Side chains at the interface of a dUTP diphosphatase minibinder

The target is dUTP diphosphatase from Olsenella: MRIRYVDGPRAARQHREDAGWDCKADTGGEDVTIEPGGRALIDLGFAMDVPVGHVALIVPRSGLAAKFGVTVLNSPGVIDPGYHGHVKACLVNLGDEPFVVHQGDRVAQALFVATEDVVWQLVDGFEDSERGDGGFGSTGVSRRDGRQ

The starting binder has 76 residues: MVEVKEKEDFYVVRLEYIKNGKRDLIVLRLKKSPNIDKEELEKKAEEFFKLFEAVPDFGDVDKIVKIANDLEEAAK

Predicted structure:
Amino acid sequence: MRIRYVDGPRAARQHREDAGWDCKADTGGEDVTIEPGGRALIDLGFAMDVPVGHVALIVPRSGLAAKFGVTVLNSPGVIDPGYHGHVKACLVNLGDEPFVVHQGDRVAQALFVATEDVVWQLVDGFEDSERGDGGFGSTGVSRRDGRQ
Amino acid sequence: MVEVKEKEDFYVVRLEYIKNGKRDLIVLRLKKSPNIDKEELEKKAEEFFKLFEAVPDFGDVDKIVKIANDLEEAAK
């Protein structure tokens, strides 16, 4: 998958096989302090062109959550094809100490996922399932009608 | 509080509101535009700050993100 981006720096992996692409804070060169219980929406300094059939999900970095109680409040941030604004993350400090965001700190990560093109079909009900869950409907299109 | 700092090629805009001792903050890096100068950007940021200030609590992050995105668009 090829992603065009502008402004930068764009998300980057620490290790070649990582699923997560670290996003860096763009604070304009000044520190941002997030007090306990506070939040800050931080610009991540780039915009990207996610290809049709894919999505980018902006999620927390485990190290920030484990060490400082800092996570991404709007996780997962959903970046659809055609969104060309800067990627942003709303950081929340659930820890007991002030957390300082420095310019270039890795504060979130992006996951890139292929998406399905869903075609919805209205049915009258569902067949009983092998899970034995009587909560589903008993009528509808059977799998045998759609097989083969 | 609204703060607009001018850099060589961009503005850094900070919207800061303290509610019940907790700080809500938006920090944006906005490209300079021939359509809006610093004074006009400050006026627009003050308008969006009123929307930000009116967000009822900490948990309505979708409104915070929308306010930030709308300000980014208005600054073009």

The site centres on the target strand from Gly37 to Asp43. The binder's third strand pairs with it through backbone hydrogen bonds, while its second helix lies over target Leu41, Leu73, Asn74, Tyr83, Lys88 and Cys90. Basic binder side chains reach target Asp7, Asp26 and Glu30. All structures and binding outcomes here are computed, and none is measured.

Round 1 makes the replacement K31R, and the complex is predicted to form about as readily as before. Binder Lys31, on the third strand, rests against target Asp7 and forms a salt bridge with it. Arginine keeps the bridge without the packing, so either positive side chain seems to serve. The starting sequence remains the working design.

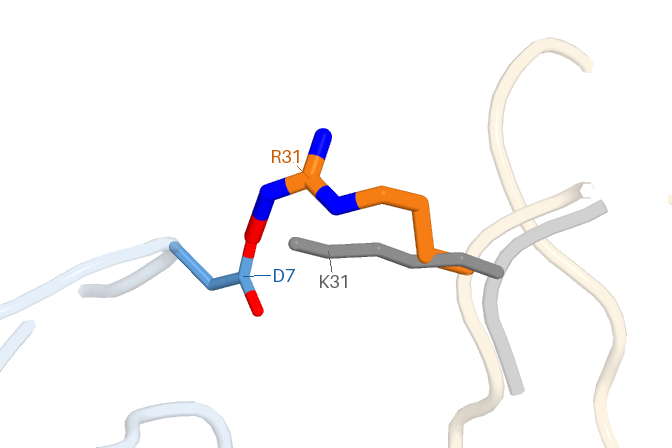
K31R beside target Asp7, with the old side chain in gray, the new one in orange and the target in blue. Dashes in these pictures mark polar contacts in a single prediction; the discussion ignores those that don't recur across predictions.

In round 2, R14K is predicted to benefit binding. Binder Arg14, on the second strand, only grazes target Asp31 and Val32, and lysine grazes just Asp31, which explains little. Elsewhere, binder Asp24 and Asp57 gain polar contacts with target Arg39 and binder Val12 meets target Glu30, while backbone bonds to target Asp43 disappear. The benefit may be indirect. Lys14 enters the working design.

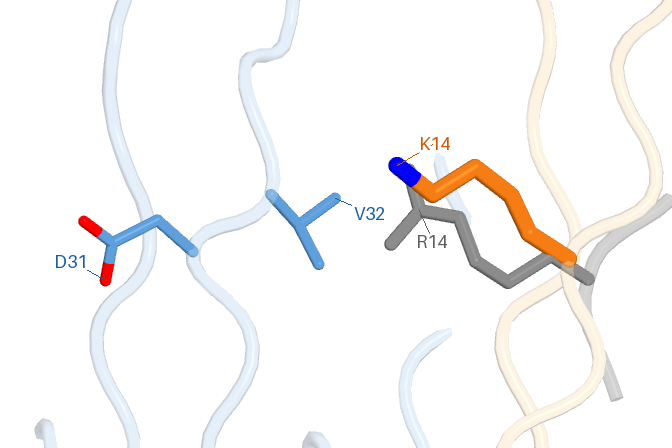
R14K with target Asp31 and Val32.

Round 3 tries K50E, and modelled binding strength is lower than for the working design. Position 50, in the binder's first helix, makes no lasting target contact with either side chain, so there is no direct explanation. The charge reversal may act at a distance, as the new contacts from binder Asp24 and Asp57 to target Arg39 vanish. Lys50 stays.

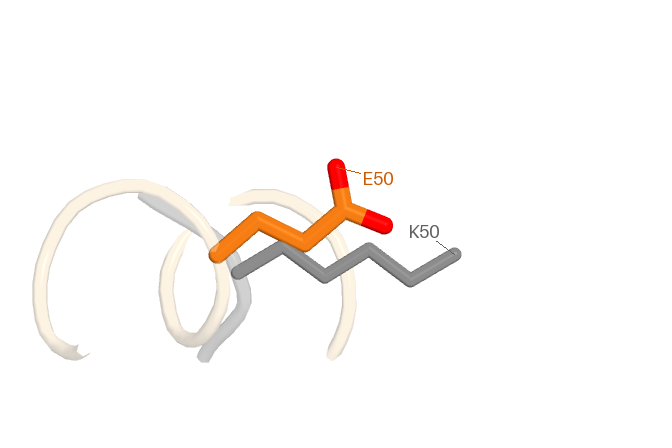
K50E, with no target residue near enough to show.

With D24R+R29D+V61F in round 4, the binder is expected to bind far less tightly. Beforehand, binder Asp24 pairs with target Arg39, binder Arg29 pairs with target Asp26, and binder Val61 sits against target Leu73, Asn74 and Cys90. The variant cannot be placed reliably on the target. Both reversals could turn attraction into repulsion, and phenylalanine could crowd the helix contact, but these effects cannot be separated. None is kept.

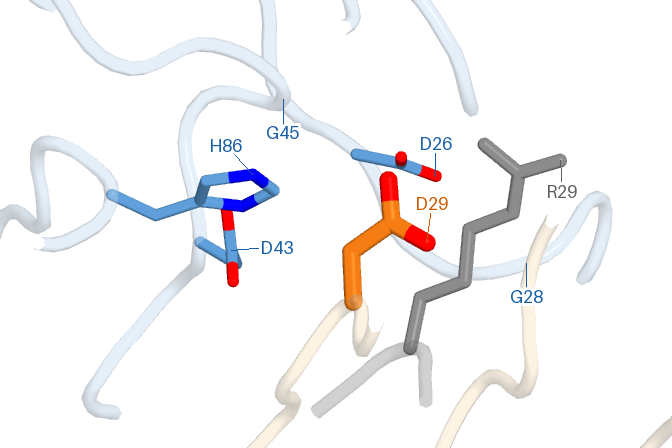
R29D with target Asp26, Gly28, Asp43, Gly45 and His86.

Following L25Y in round 5, predicted affinity falls sharply. Binder Leu25, in the pairing strand, touches target Ala40 and makes backbone bonds to target Arg39 and Leu41. Tyrosine keeps these and reaches target Val32, but binder Arg23 loses its backbone bond to target Arg39. The ring may pry that end of the strands apart, and it is dropped.

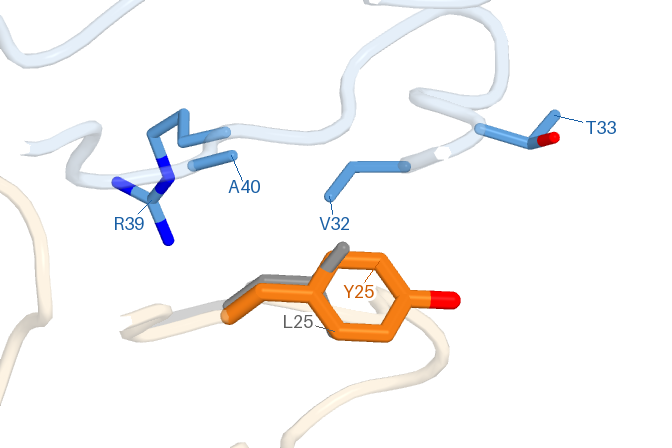
L25Y among target Val32, Thr33, Arg39 and Ala40.

Round 6 assesses F10Y+K22L+G59A, which is computed to bind less strongly than the working design. Binder Tyr10 has less contact with target Gly28 than phenylalanine does, Leu22 settles against target Gly37, and Ala59 adds a backbone hydrogen bond to target Arg39. Meanwhile, target Glu30 loses binder Lys7 and Val12 and comes near binder Glu3. That may outweigh the gains, though no single replacement can be blamed. The set is discarded.

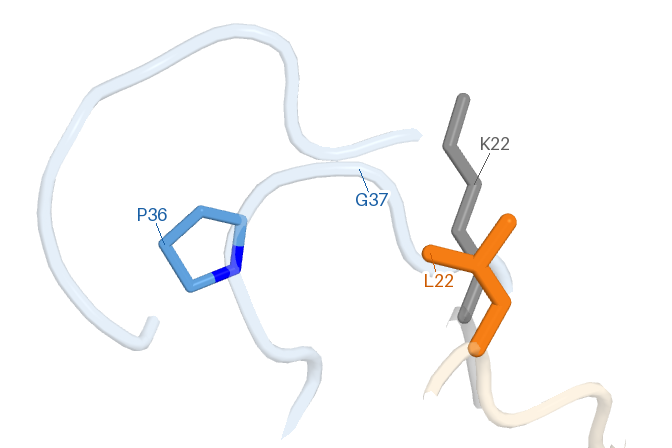
K22L next to target Pro36 and Gly37.

Upon D24P in round 7, the modelled complex forms far less readily. Binder Asp24 holds target Arg39 by a salt bridge and a hydrogen bond to its backbone, whereas proline merely leans on it. Proline also lacks an amide hydrogen and fits strands poorly, which may be why neighbouring Arg23 loses its backbone pairing with target Arg39. Asp24 stays.

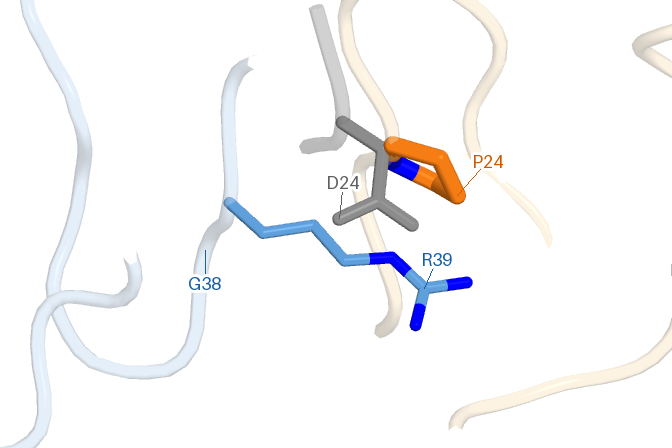
D24P with target Gly38 and Arg39.

In round 8, V65W is predicted to be detrimental to binding. Binder Val65, on the second helix, contacts target Leu41. Tryptophan gives that up to reach target Ile79, Tyr83 and Lys88, with a hydrogen bond to Tyr83. The wider reach apparently does not repay the lost hydrophobic contact with Leu41, and the working design is unchanged.

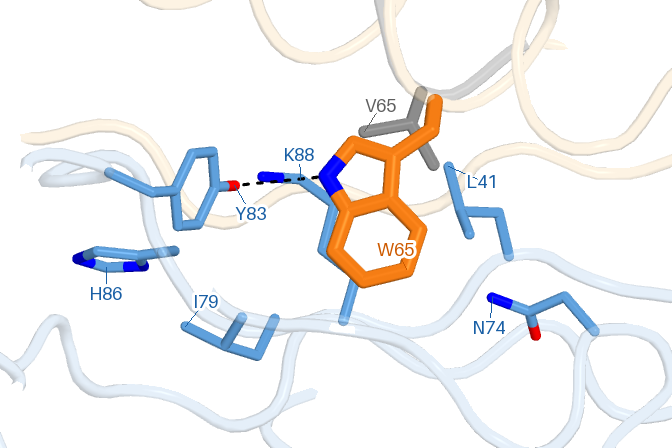
V65W among target Leu41, Asn74, Ile79, Tyr83, His86 and Lys88.

For E72D in round 9, computed binding strength is far lower. Binder Glu72, late in the second helix, forms a salt bridge with target Lys88 despite lying near target Asp43. Aspartate has the same charge but is one methylene shorter, and holds no stable target contact. Reach seems to matter as well as charge, so Glu72 stays.

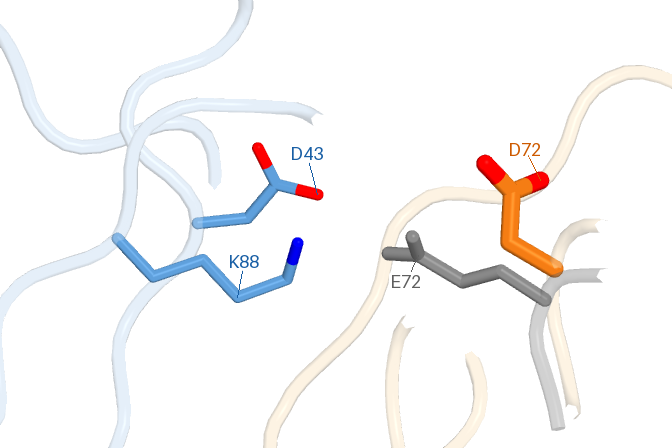
E72D with target Asp43 and Lys88.

With K7F in round 10, the binder is expected to bind less tightly. Its loop residue Lys7 forms a salt bridge with target Glu30, while phenylalanine only brushes target Gly28. As in round 6, binder Glu3 ends up near target Glu30 and binder Val12 loses packing. This acidic spot appears to suit a positive partner, and Lys7 is retained.

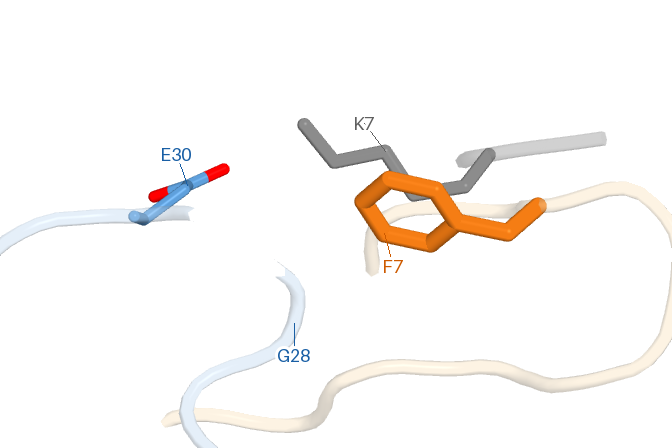
K7F with target Gly28 and Glu30.

Following G59L in round 11, predicted affinity decreases. Binder Gly59, in the loop before the second helix, lies just within reach of target Arg39 and Leu73. Leucine packs against Leu73 with no losses elsewhere, so the contacts do not explain the result. The loop may need glycine's backbone freedom. Gly59 stays.

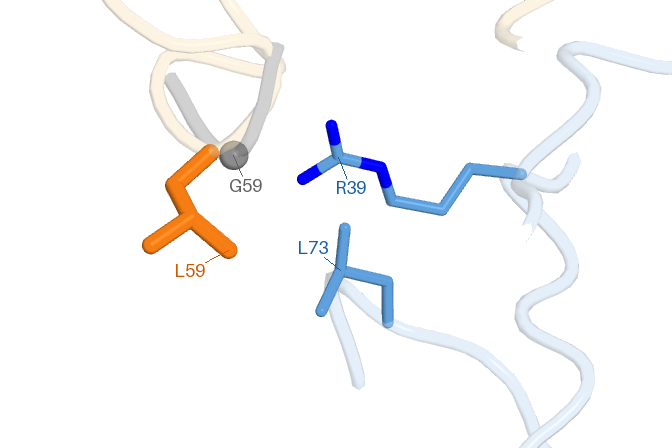
G59L near target Arg39 and Leu73.

Round 12 assesses L25Q, which is computed to bind more strongly than the working design. Glutamine preserves leucine's strand pairing and contact with target Ala40, and adds a hydrogen bond to the backbone of target Thr33. Binder Val27 and Arg29 also regain backbone bonds to target Asp43, although binder Asp57 loses target Arg39. A flexible amide seems able to satisfy nearby backbone without disturbing the strands. Gln25 is carried forward.

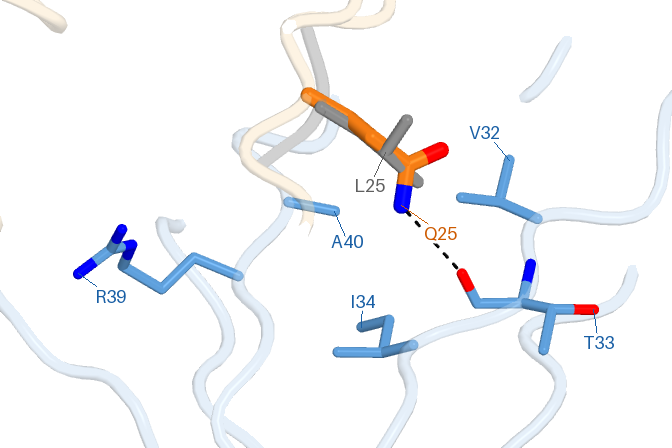
L25Q among target Val32, Thr33, Ile34, Arg39 and Ala40.

Upon R29H in round 13, the complex is predicted to form less readily. Binder Arg29, on the third strand, makes a salt bridge with target Asp26 and a backbone bond to target Asp43. Histidine, shorter and mostly neutral, still touches and hydrogen bonds to Asp26 but loses both of those interactions, which probably explains the decline. Arg29 stays.

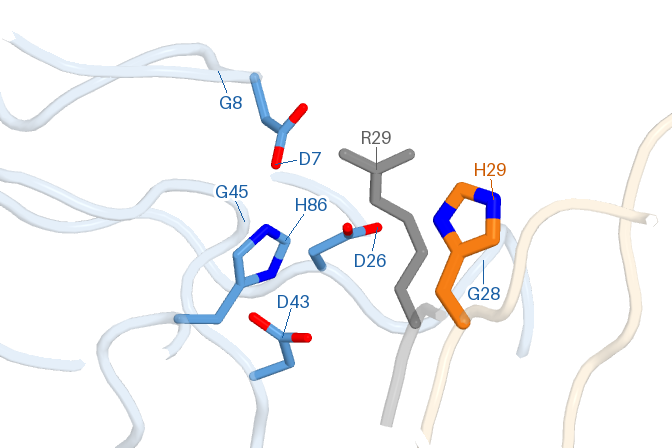
R29H with nearby target residues, including Asp26, Gly28 and Asp43.

In round 14, Y17R+Q25L+V65F is predicted to benefit binding. Binder Phe65 keeps valine's contact with target Leu41, unlike tryptophan, and extends to target Asn74, Lys88 and Cys90. Restoring binder Leu25 gives up glutamine's bond to target Thr33. On the binder's second strand, Tyr17 has no steady partner, and arginine puts a like charge near target Arg39, which nonetheless regains its bridge to binder Asp57. Fuller packing by Phe65 is a plausible source of the gain, but it is not tested alone. All three enter the working design.

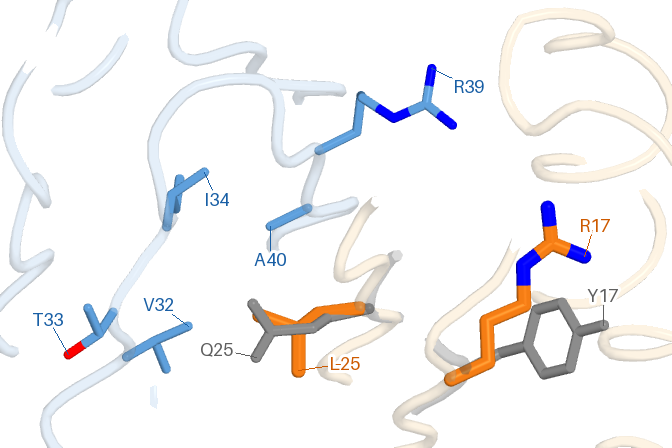
Q25L and Y17R with target Val32, Thr33, Ile34, Arg39 and Ala40.

For L25I+R29H+A68N in round 15, modelled binding strength is far lower. Binder Ile25 adds contact with target Val32, His29 again forfeits the salt bridge to target Asp26, and Asn68 touches target Leu41 as well as alanine's partner, Lys88. Binder Val27 loses its hold on target Ile42 and Asp43, suggesting that the strand loosens. The blame cannot be divided, though R29H is already unfavorable alone. None is kept.

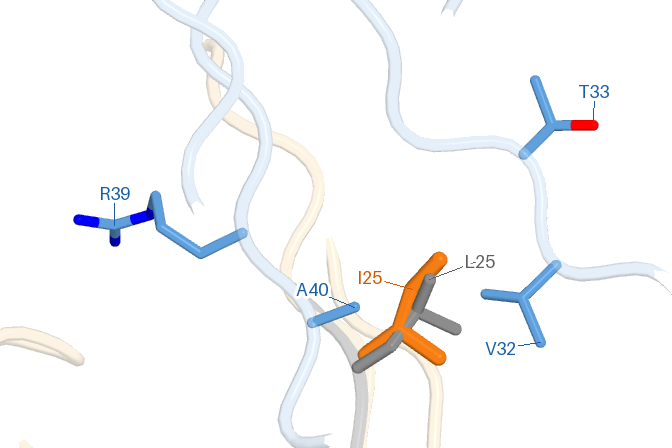
L25I among target Val32, Thr33, Arg39 and Ala40.

With A68Y in round 16, the binder is expected to bind less tightly. Its helix residue Ala68 rests on target Lys88, and tyrosine adds packing with target Leu41 and Asp43 and a hydrogen bond to the latter. However, binder Val27 loses its backbone bond to target Asp43, and binder Leu28 and Arg29 lose packing. The ring seems to displace the adjacent strand, so Ala68 stays.

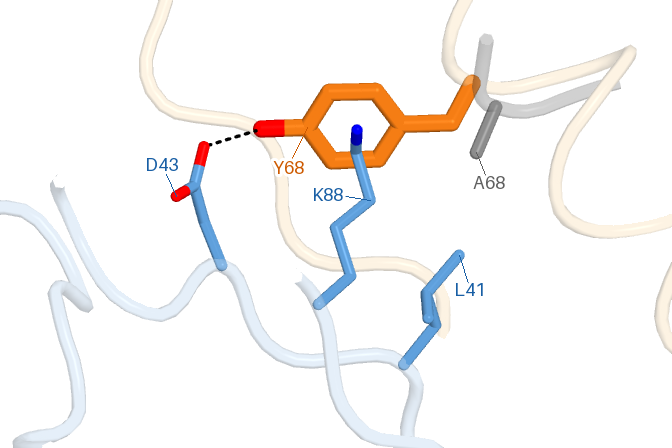
A68Y with target Leu41, Asp43 and Lys88.

The best design overall comes from round 14. It differs from the start by R14K+Y17R+V65F and is predicted to bind far better, with a confidently modelled interface.

Its sequence is: MVEVKEKEDFYVVKLERIKNGKRDLIVLRLKKSPNIDKEELEKKAEEFFKLFEAVPDFGDVDKIFKIANDLEEAAK

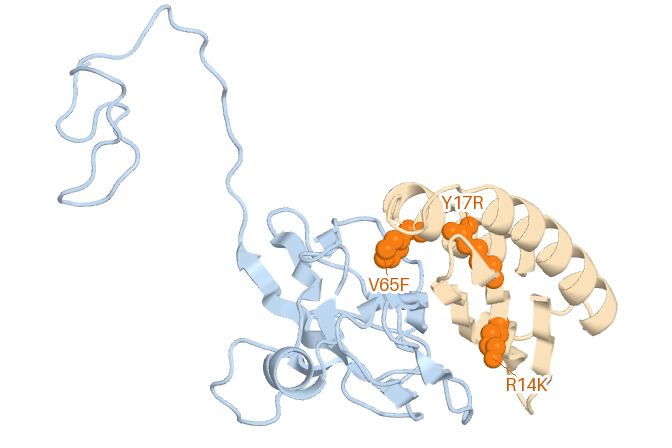
The whole final complex, with the target in pale blue, the binder in pale orange and the side chains changed by R14K+Y17R+V65F as orange spheres.

Against this target, the predictions favor a binder strand, residues 23 to 29, that stays paired with target Arg39, Leu41 and Asp43. Binder position 25 accepts leucine or glutamine, with glutamine ahead in the only direct comparison. On the helix, the favored design has Val61 over target Leu73, Phe65 covering target Leu41, and a small Ala68.

Around that core, the predictions favor complementary charges with enough reach: binder Lys7 for target Glu30, Asp24 for target Arg39, Arg29 for target Asp26, lysine or arginine at 31 for target Asp7, and Glu72 for target Lys88. For less clear reasons, they also prefer Lys14, Lys50 and Gly59 in the binder. They disfavor proline at 24, tyrosine at 25 or 68, tryptophan at 65 and a shortened acid at 72. In these models, added side-chain contact seldom pays when it costs backbone pairing between the strands.